User: The target is the PF08974 domain protein from Filifactor alocis.

Target sequence: MGIIANYNYLSNKDLKELKTFYSEKNEAFKETEEVNSDVKISLDLDKMWDVLHFVLTGTSGSEPIKNNPLSEAILGVTFIEEVEEFLSYTEKVRIQDIVSALRHFDIETAMETFSMKECQIANLYPDIWNDKEETDEIKEELTDYFYKLKDFYQKILEVNGNVTITIC

Starting nanobody, numbered sequentially: QVQLQESGGGLVQPGGSLRLSCAASGFTLNDAANRWYRQAPGEEREFVAFIKRNGDSTNYADSVKGRFTISRDNGKNTLYLQMNSLKPEDTAVYFCVAWQNPLGQSWGQGTQVTVSS

Predicted starting complex, target first:
């Protein structure tokens, strides 16, 4: 039921095929093409992509920030709008910048000022911000997802890969 | 908040033309891709036309290609569908749709187009 963000390694060959498939006579109801790869680097942020974007950038993931590697880490760089689901990709030339930005972000300090009320005011998905007793658990979960996000992009950098992102 | 309001539907003879409009408020249409869909009674909703956020790219269902033209007037924040050479099979309720972000899309209420002799 929830809207879940998935991050996957994307080879140069698959990136080229992705661009070709969606840049031509694509219809809005075409399903996202499944990418097959021998390299298995993936990340599932579950429903926490919106609040993590907010923690990293100060704004909801509904507002991608152009040329901001922290926003790009969550939402990607290039959006494929020909499909109804959210689909984006980030080419390998940008990955080092994203890795650097994630390395310089201090998640521990950010969690010291984390506010359930601010998340509620920002209308962040999912709507869980009224349950004050869950605050510490949510902060620990966000910290864990942040480190998984960092690790994911570091692994992509090590194999000189591209990234594809689906949120659906 | 975000509202999309279609207009311009009606009854027209085969071979005729109609221009549908979709006025947006609470949202700037140029900030996302926009689409037209249609739905005939008892049928599934069908993609008709697409325009990319910057207006550089358009795409059409094969059934309407060459007859329909999607466009946008950013000054009026209005999406259009020019429908020419209309056929009875174009009879449907037409919806405009704006994709904002992963969380959602906004749909208009629809406008009826009826092509009948």
């Amino acid at each position: 039921m929830g809207i879940i963000a998935n991050y996957n390694y994307l080879s140069n060959k698959d990136l080229k095929e992705l661009k070709t498939f969606y840049s031509e006579k694509n219809e809005a109801f075409k399903e996202t093409e499944e990418v097959n790869s021998d390299v298995k680097i993936s990340l599932d942020l579950d429903k926490m992509w919106d609040v993590l974007h907010f923690v990293l950038t100060g704004t909801s993931g509904s507002e991608p920030i152009k040329n901001n590697p922290l926003s790009e880490a969550i939402l990607g760089v290039t959006f494929i709008e020909e499909v109804e689901e959210f689909l984006s990709y980030t080419e390998k030339v940008r990955i080092q910048d994203i890795v650097s930005a994630l390395r310089h972000f201090d998640i521990e300090t950010a969690m010291e000022t984390f506010s359930m009320k601010e998340c509620q005011i920002a209308n962040l998905y999912p709507d869980i911000w009224n349950d004050k007793e869950e605050t510490d658990e949510i902060k620990e979960e966000l910290t864990d997802y942040f480190y998984k996000l960092k690790d994911f992009y570091q692994k992509i950098l090590e194999v000189n890969g591209n990234v594809t992102i689906t949120i659906c | 908040q975000v509202q999309l309001q279609e207009s311009g539907g009606g009854l027209v003879q085969p071979g005729g033309s109609l221009r549908l409009s979709c006025a947006a408020s609470g949202f700037t249409l140029n900030d996302a891709a926009n689409r037209w869909y249609r739905q005939a009674p008892g049928e599934e909703r069908e993609f008709v036309a697409f325009i990319k956020r910057n207006g550089d790219s358009t795409n059409y269902a094969d059934s309407v290609k060459g007859r329909f033209t999607i466009s946008r007037d950013n000054g009026k924040n209005t999406l259009y569908l020019q429908m020419n050479s209309l056929k009875p099979e174009d009879t449907a309720v037409y919806f405009c749709v704006a994709w904002q972000n992963p969380l959602g899309q906004s749909w208009g209420q629809g406008t009826q187009v009826t092509v009948s002799s």

Expert: All structures and binding effects here are computed rather than measured, so they may be mistaken.

User: Is R35Y/P102L in the binder likely to strengthen binding?

Expert: No, it probably weakens it greatly. R35 in CDR1 hydrogen-bonds to the backbone of target E81 and V83, while P102 in CDR3 rests against hydrophobic target residues W49, F86 and I167. The variant has no reliable pose, so the new contacts are unknown. The starting design remains the running best.

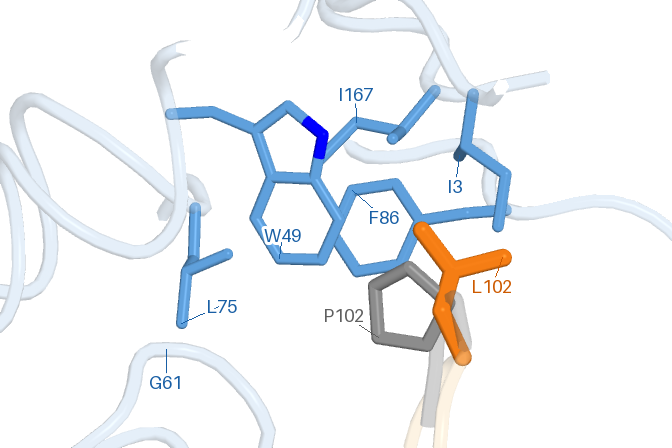
P102->L near target W49, F86 and I167, with the old side chain gray, the new one orange and target residues blue. Throughout, dashed lines are the polar contacts of just the one model drawn; the discussion ignores those that don't recur across predictions.

User: Is Q100->R/N101->G bad news for binding?

Expert: No, predicted binding rises, and this becomes the running best. In CDR3, Q100 has no stable contact, whereas arginine forms a salt bridge with target E63. Glycine gives up most of N101's packing on target S62, while binder P102 gains target L75. Charge pairing, extra room for the loop, or both may help.

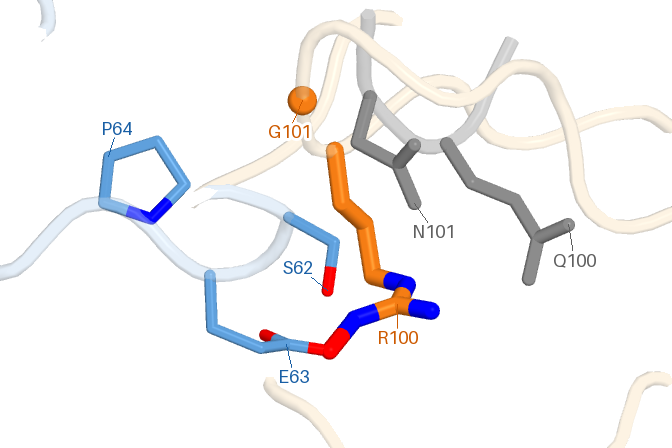
Q100->R/N101->G beside target S62, E63 and P64.

User: What happens to affinity with R35->G/L103->F?

Expert: Predicted affinity falls sharply, and no dependable pose emerges. Glycine cannot supply R35's side-chain hydrogen bond to the target E81 backbone. Phenylalanine may also be too bulky where CDR3's L103 meets target W49 and Y125, but the two effects cannot be separated.

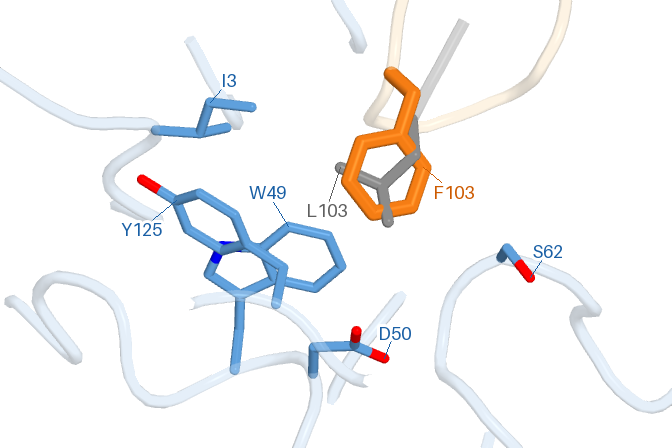
L103->F near target I3, W49 and Y125.

User: Is W99->R/G101->N likely to tighten binding?

Expert: No, it probably loosens it. W99 in CDR3 only grazes the target, while arginine hydrogen-bonds to the target E84 backbone and lies against E85. N101 regains target S62. However, binder P102 loses target L75, and binder R53 loses its backbone hydrogen bond to target E81, so the new contacts may come at their neighbours' expense.

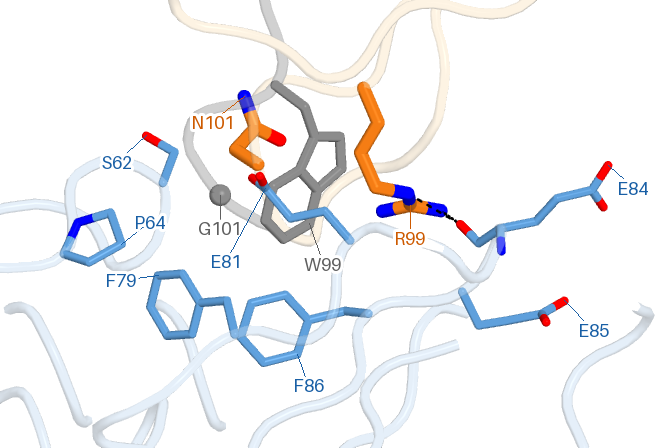
W99->R/G101->N with target S62, E84 and E85.

User: Does D31->E/A33->V spell trouble?

Expert: Yes, binding is expected to suffer. In CDR1, D31 brushes target K66, but the longer glutamate finds no lasting partner. Valine sits against target E81 as alanine does, yet binder F50 and R53 lose contacts with E81, and R53 leaves target F79. The branched side chain may crowd this spot.

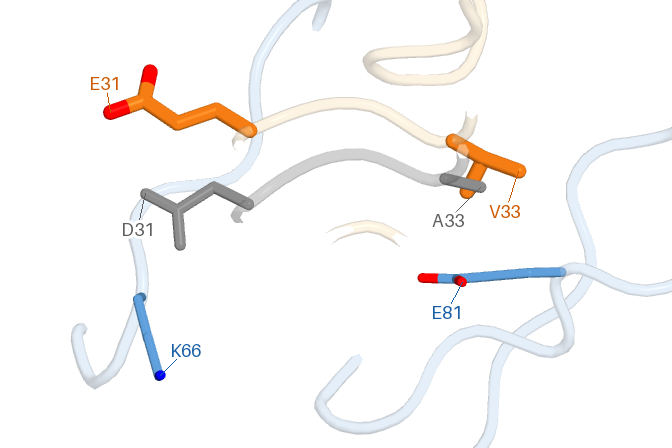
D31->E/A33->V near target K66 and E81.

User: How does affinity respond to K52->N/L103->S?

Expert: Modelled affinity falls. K52 in CDR2 forms a salt bridge with target E82 and hydrogen-bonds to the F79 backbone, and the shorter, neutral asparagine does neither. Serine hardly reaches the aromatic target surface that L103 covers. A new hydrogen bond from binder S57 to target E82 apparently cannot compensate.

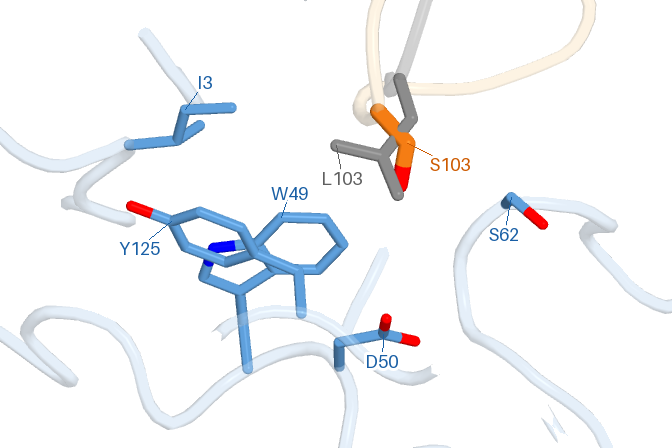
L103->S near target W49, D50 and Y125.

User: Is R35->L/N59->Q likely to improve binding?

Expert: No, it probably weakens it. Leucine trades R35's hydrogen bond to the target E81 backbone for packing on target F29. In CDR2, glutamine keeps N59's contact with target N26 and adds E82. The extra packing may be a poor substitute for a positive hydrogen-bond donor beside an acidic loop.

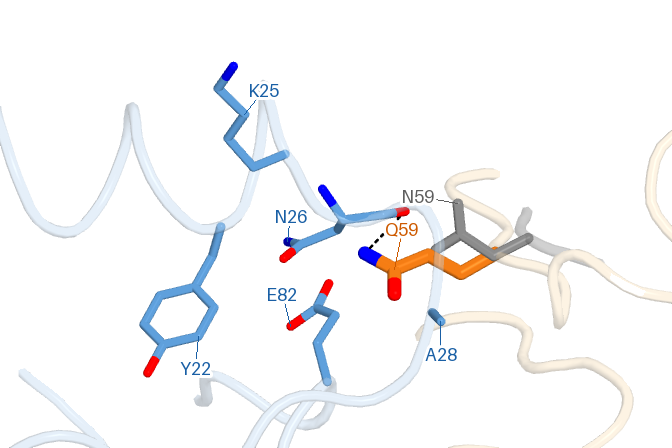
N59->Q near target N26 and E82.

User: Is G104->N/Q105->E bad for binding?

Expert: No, computed binding improves, and the running best takes both edits. Neither original CDR3 residue holds a steady contact. N104 now lies against target S62 and hydrogen-bonds to its backbone, while E105 stays unengaged. That bond plausibly outweighs losses elsewhere, including binder P102's contact with target I167, though an indirect effect of E105 remains possible.

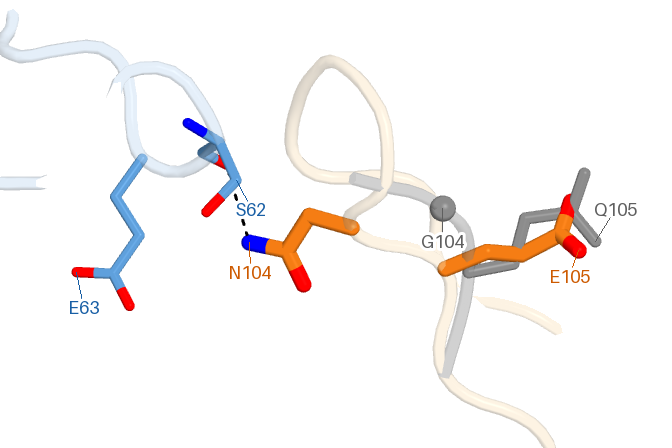
G104->N/Q105->E near target S62 and E63, with the old binder laid onto the new pose.

User: What does N59->D/G101->A do to affinity?

Expert: Predicted affinity drops. N59 only skims target K25, whereas aspartate lies against target E27, bringing like charges together. Alanine presses on target S62 and P64, which glycine merely brushes. Binder D31 also loses a salt bridge with target K66. Repulsion or crowding could be responsible.

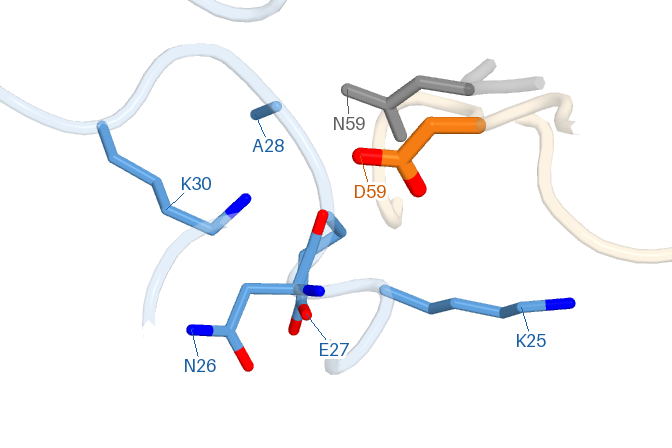
N59->D near target K25, N26 and E27.

User: Is T58->D/L103->T likely to strengthen binding?

Expert: No, it probably weakens it substantially. In CDR2, aspartate makes closer contact with target K25 than T58 does, but forms no salt bridge. L103 spans target I3, W49 and Y125, while threonine keeps only W49. As with serine, a small polar side chain seems to leave this patch poorly covered.

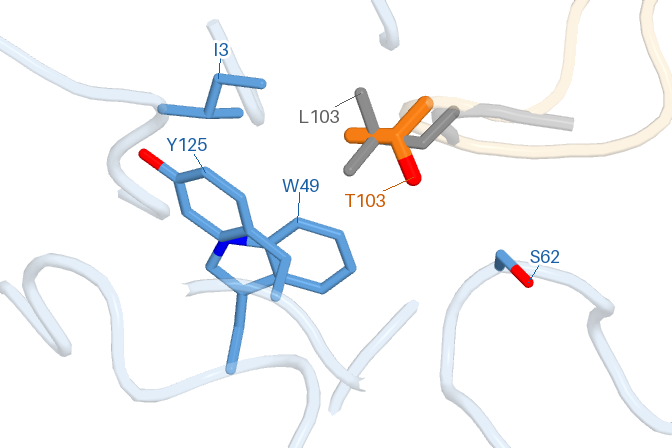
L103->T with target I3, W49 and Y125.

User: Does D31->E/R53->L hurt binding?

Expert: Yes, predicted binding suffers badly. E31 loses the salt bridge between D31 and target K66. R53 in CDR2 lies along target F79 and E81 and pairs with E81's charge, whereas leucine offers only a backbone hydrogen bond to E81. Both edits remove charge pairing, which may explain the large drop.

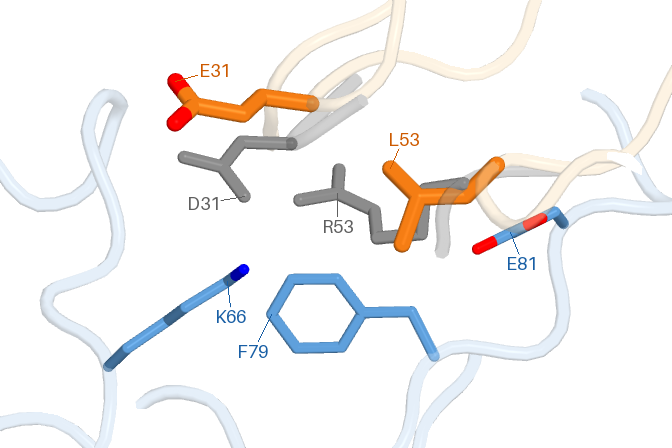
D31->E/R53->L near target K66, F79 and E81.

User: What happens to affinity when G101->N/N104->G is introduced?

Expert: Expected affinity plunges, with no trustworthy pose. Both positions revert to their starting residues, putting bulk back beside target S62 and P64 and removing N104's hydrogen bond to the S62 backbone. This suggests that at least one of them matters to how CDR3 sits.

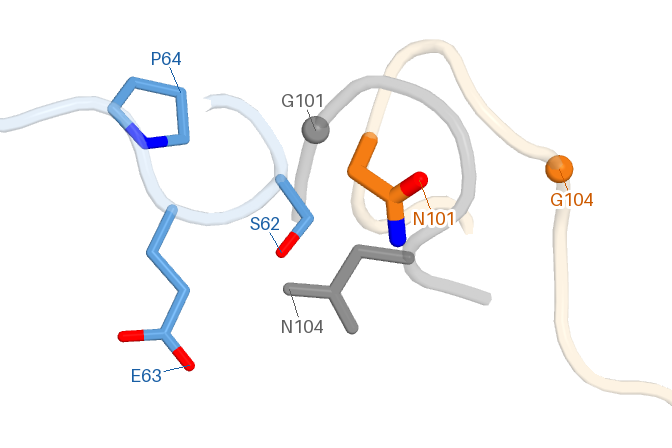
G101->N/N104->G near target S62, E63 and P64.

User: Is D31->N/N104->G likely to help binding?

Expert: No, it probably weakens it greatly. Neutral N31 loses the salt bridge to target K66, and G104 loses the hydrogen bond and most of the contact with target S62. Keeping binder G101 does not rescue the variant, which strengthens the case for N104, although the edit at 31 may contribute.

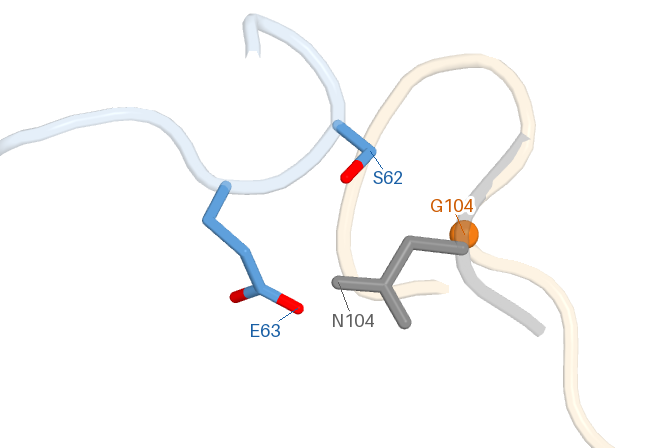
N104->G beside target S62 and E63.

User: Is A33->K/P102->I bad news?

Expert: Yes, modelled binding suffers severely, and no credible pose is found. Lysine might complement target E81, but it needs far more room than A33. Isoleucine is hydrophobic, yet lacks the ring that may shape CDR3 where P102 meets target W49, S62, L75 and F86. Either edit could disrupt the fit.

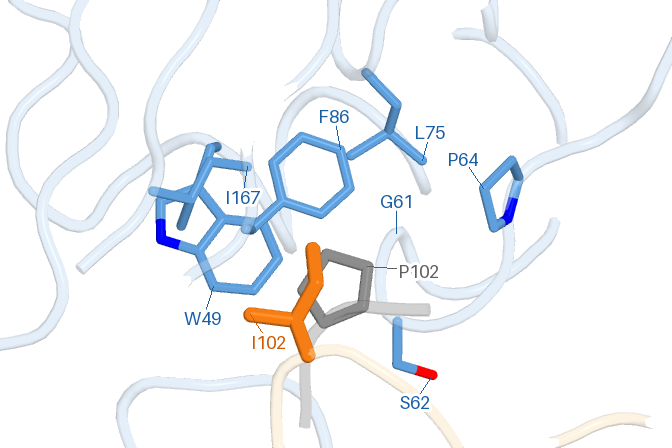
P102->I among target W49, L75, F86 and I167.

User: Where does affinity go with R53->K/N104->S?

Expert: Predicted affinity falls steeply. Lysine keeps the salt bridge to target E81 and adds a backbone hydrogen bond, but loses R53's packing on target F79. Serine still touches target S62, without N104's hydrogen bond. Preserving charge and polarity appears insufficient, perhaps because side-chain shape and reach also count.

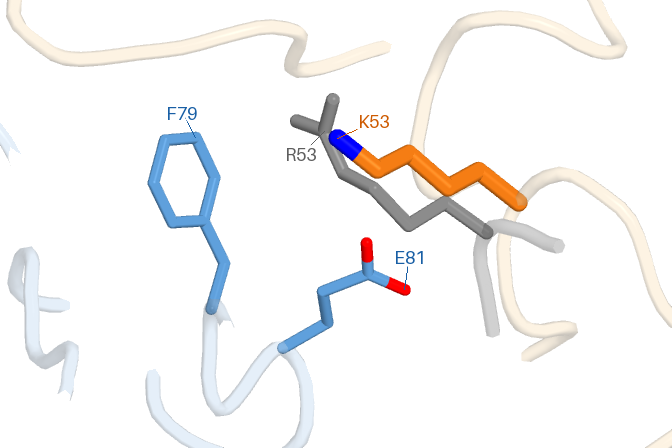
R53->K beside target F79 and E81.

User: Is W99->Q/P102->F likely to strengthen binding?

Expert: No, it probably weakens it a great deal. In the running best, W99 rests on target F79, E81 and F86, whereas glutamine only grazes E84. F102 keeps target W49 and F86 and adds I3, I167 and a backbone hydrogen bond with S62, but loses L75. Those gains may not offset losing tryptophan's broad face or proline's rigidity.

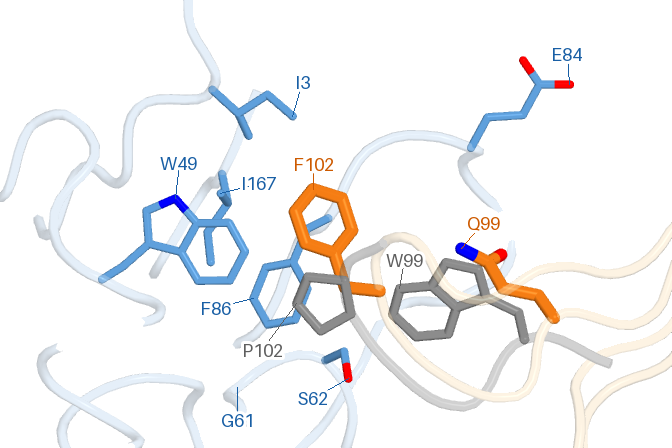
W99->Q/P102->F with target W49, S62, E84 and F86.

User: Does F50->L/S57->G set binding back?

Expert: No, predicted binding rises, and this is the new running best. In CDR2, leucine keeps F50's contact with target E82 but releases E81, and glycine drops S57's faint contact with E82. Binder K52 now settles against both glutamates, and binder R53 regains its backbone hydrogen bond to E81. The smaller residues may make room for these charged neighbours.

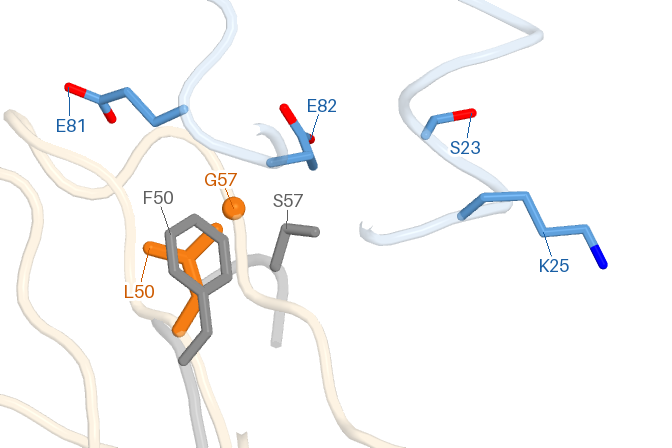
F50->L/S57->G near target E81 and E82.

User: What happens to affinity with D31->Y/A33->T?

Expert: Computed affinity holds about steady, so the running best stays. D31 now only brushes target K66, and tyrosine finds no stable partner. Threonine keeps A33's packing on target E81 and adds a hydrogen bond to it. However, binder R53 loses its salt bridge to E81 and binder L50 leaves target E82, so the changes may cancel.

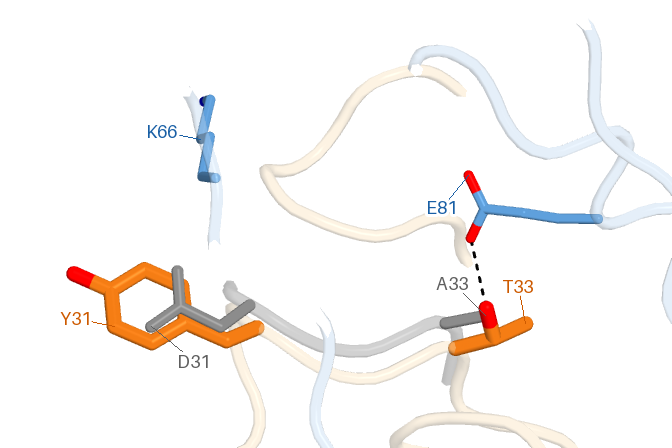
D31->Y/A33->T near target K66 and E81.

User: Which design is best overall, and what does this target want?

Expert: The best carries F50->L/S57->G/Q100->R/N101->G/G104->N/Q105->E and is predicted to bind far better than the start, with a confidently modelled interface.

Final sequence: QVQLQESGGGLVQPGGSLRLSCAASGFTLNDAANRWYRQAPGEEREFVALIKRNGDGTNYADSVKGRFTISRDNGKNTLYLQMNSLKPEDTAVYFCVAWRGPLNESWGQGTQVTVSS

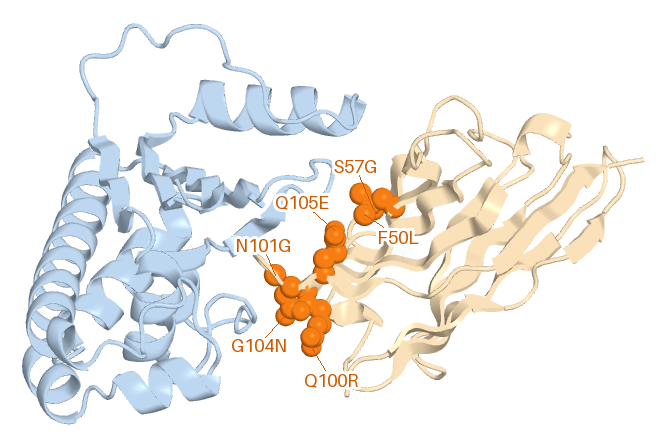
The final complex, with the target pale blue, the binder pale orange and side chains that differ from the start as orange spheres.

The predictions favor long, positive binder side chains around the target's acidic loop: R35 at the E81 backbone, K52 paired with E82, and R53 paired with E81 while lying on F79. Modest bulk nearby, as in binder A33, L50 and G57, seems to suit them.

They also favor hydrophobic cover from CDR3: W99 on target F79 and F86, P102 against W49, L75, F86 and I167, and L103 across I3, W49 and Y125. Beside target S62, they prefer glycine at binder 101 and a hydrogen-bonding asparagine at 104. Binder R100's salt bridge is absent from the final interface, so its role is less certain.

Because the edits come in pairs, individual effects remain inferences. Still, the predictions argue against removing those positive charges, replacing P102 or N104, enlarging G101, or putting small polar residues at 103.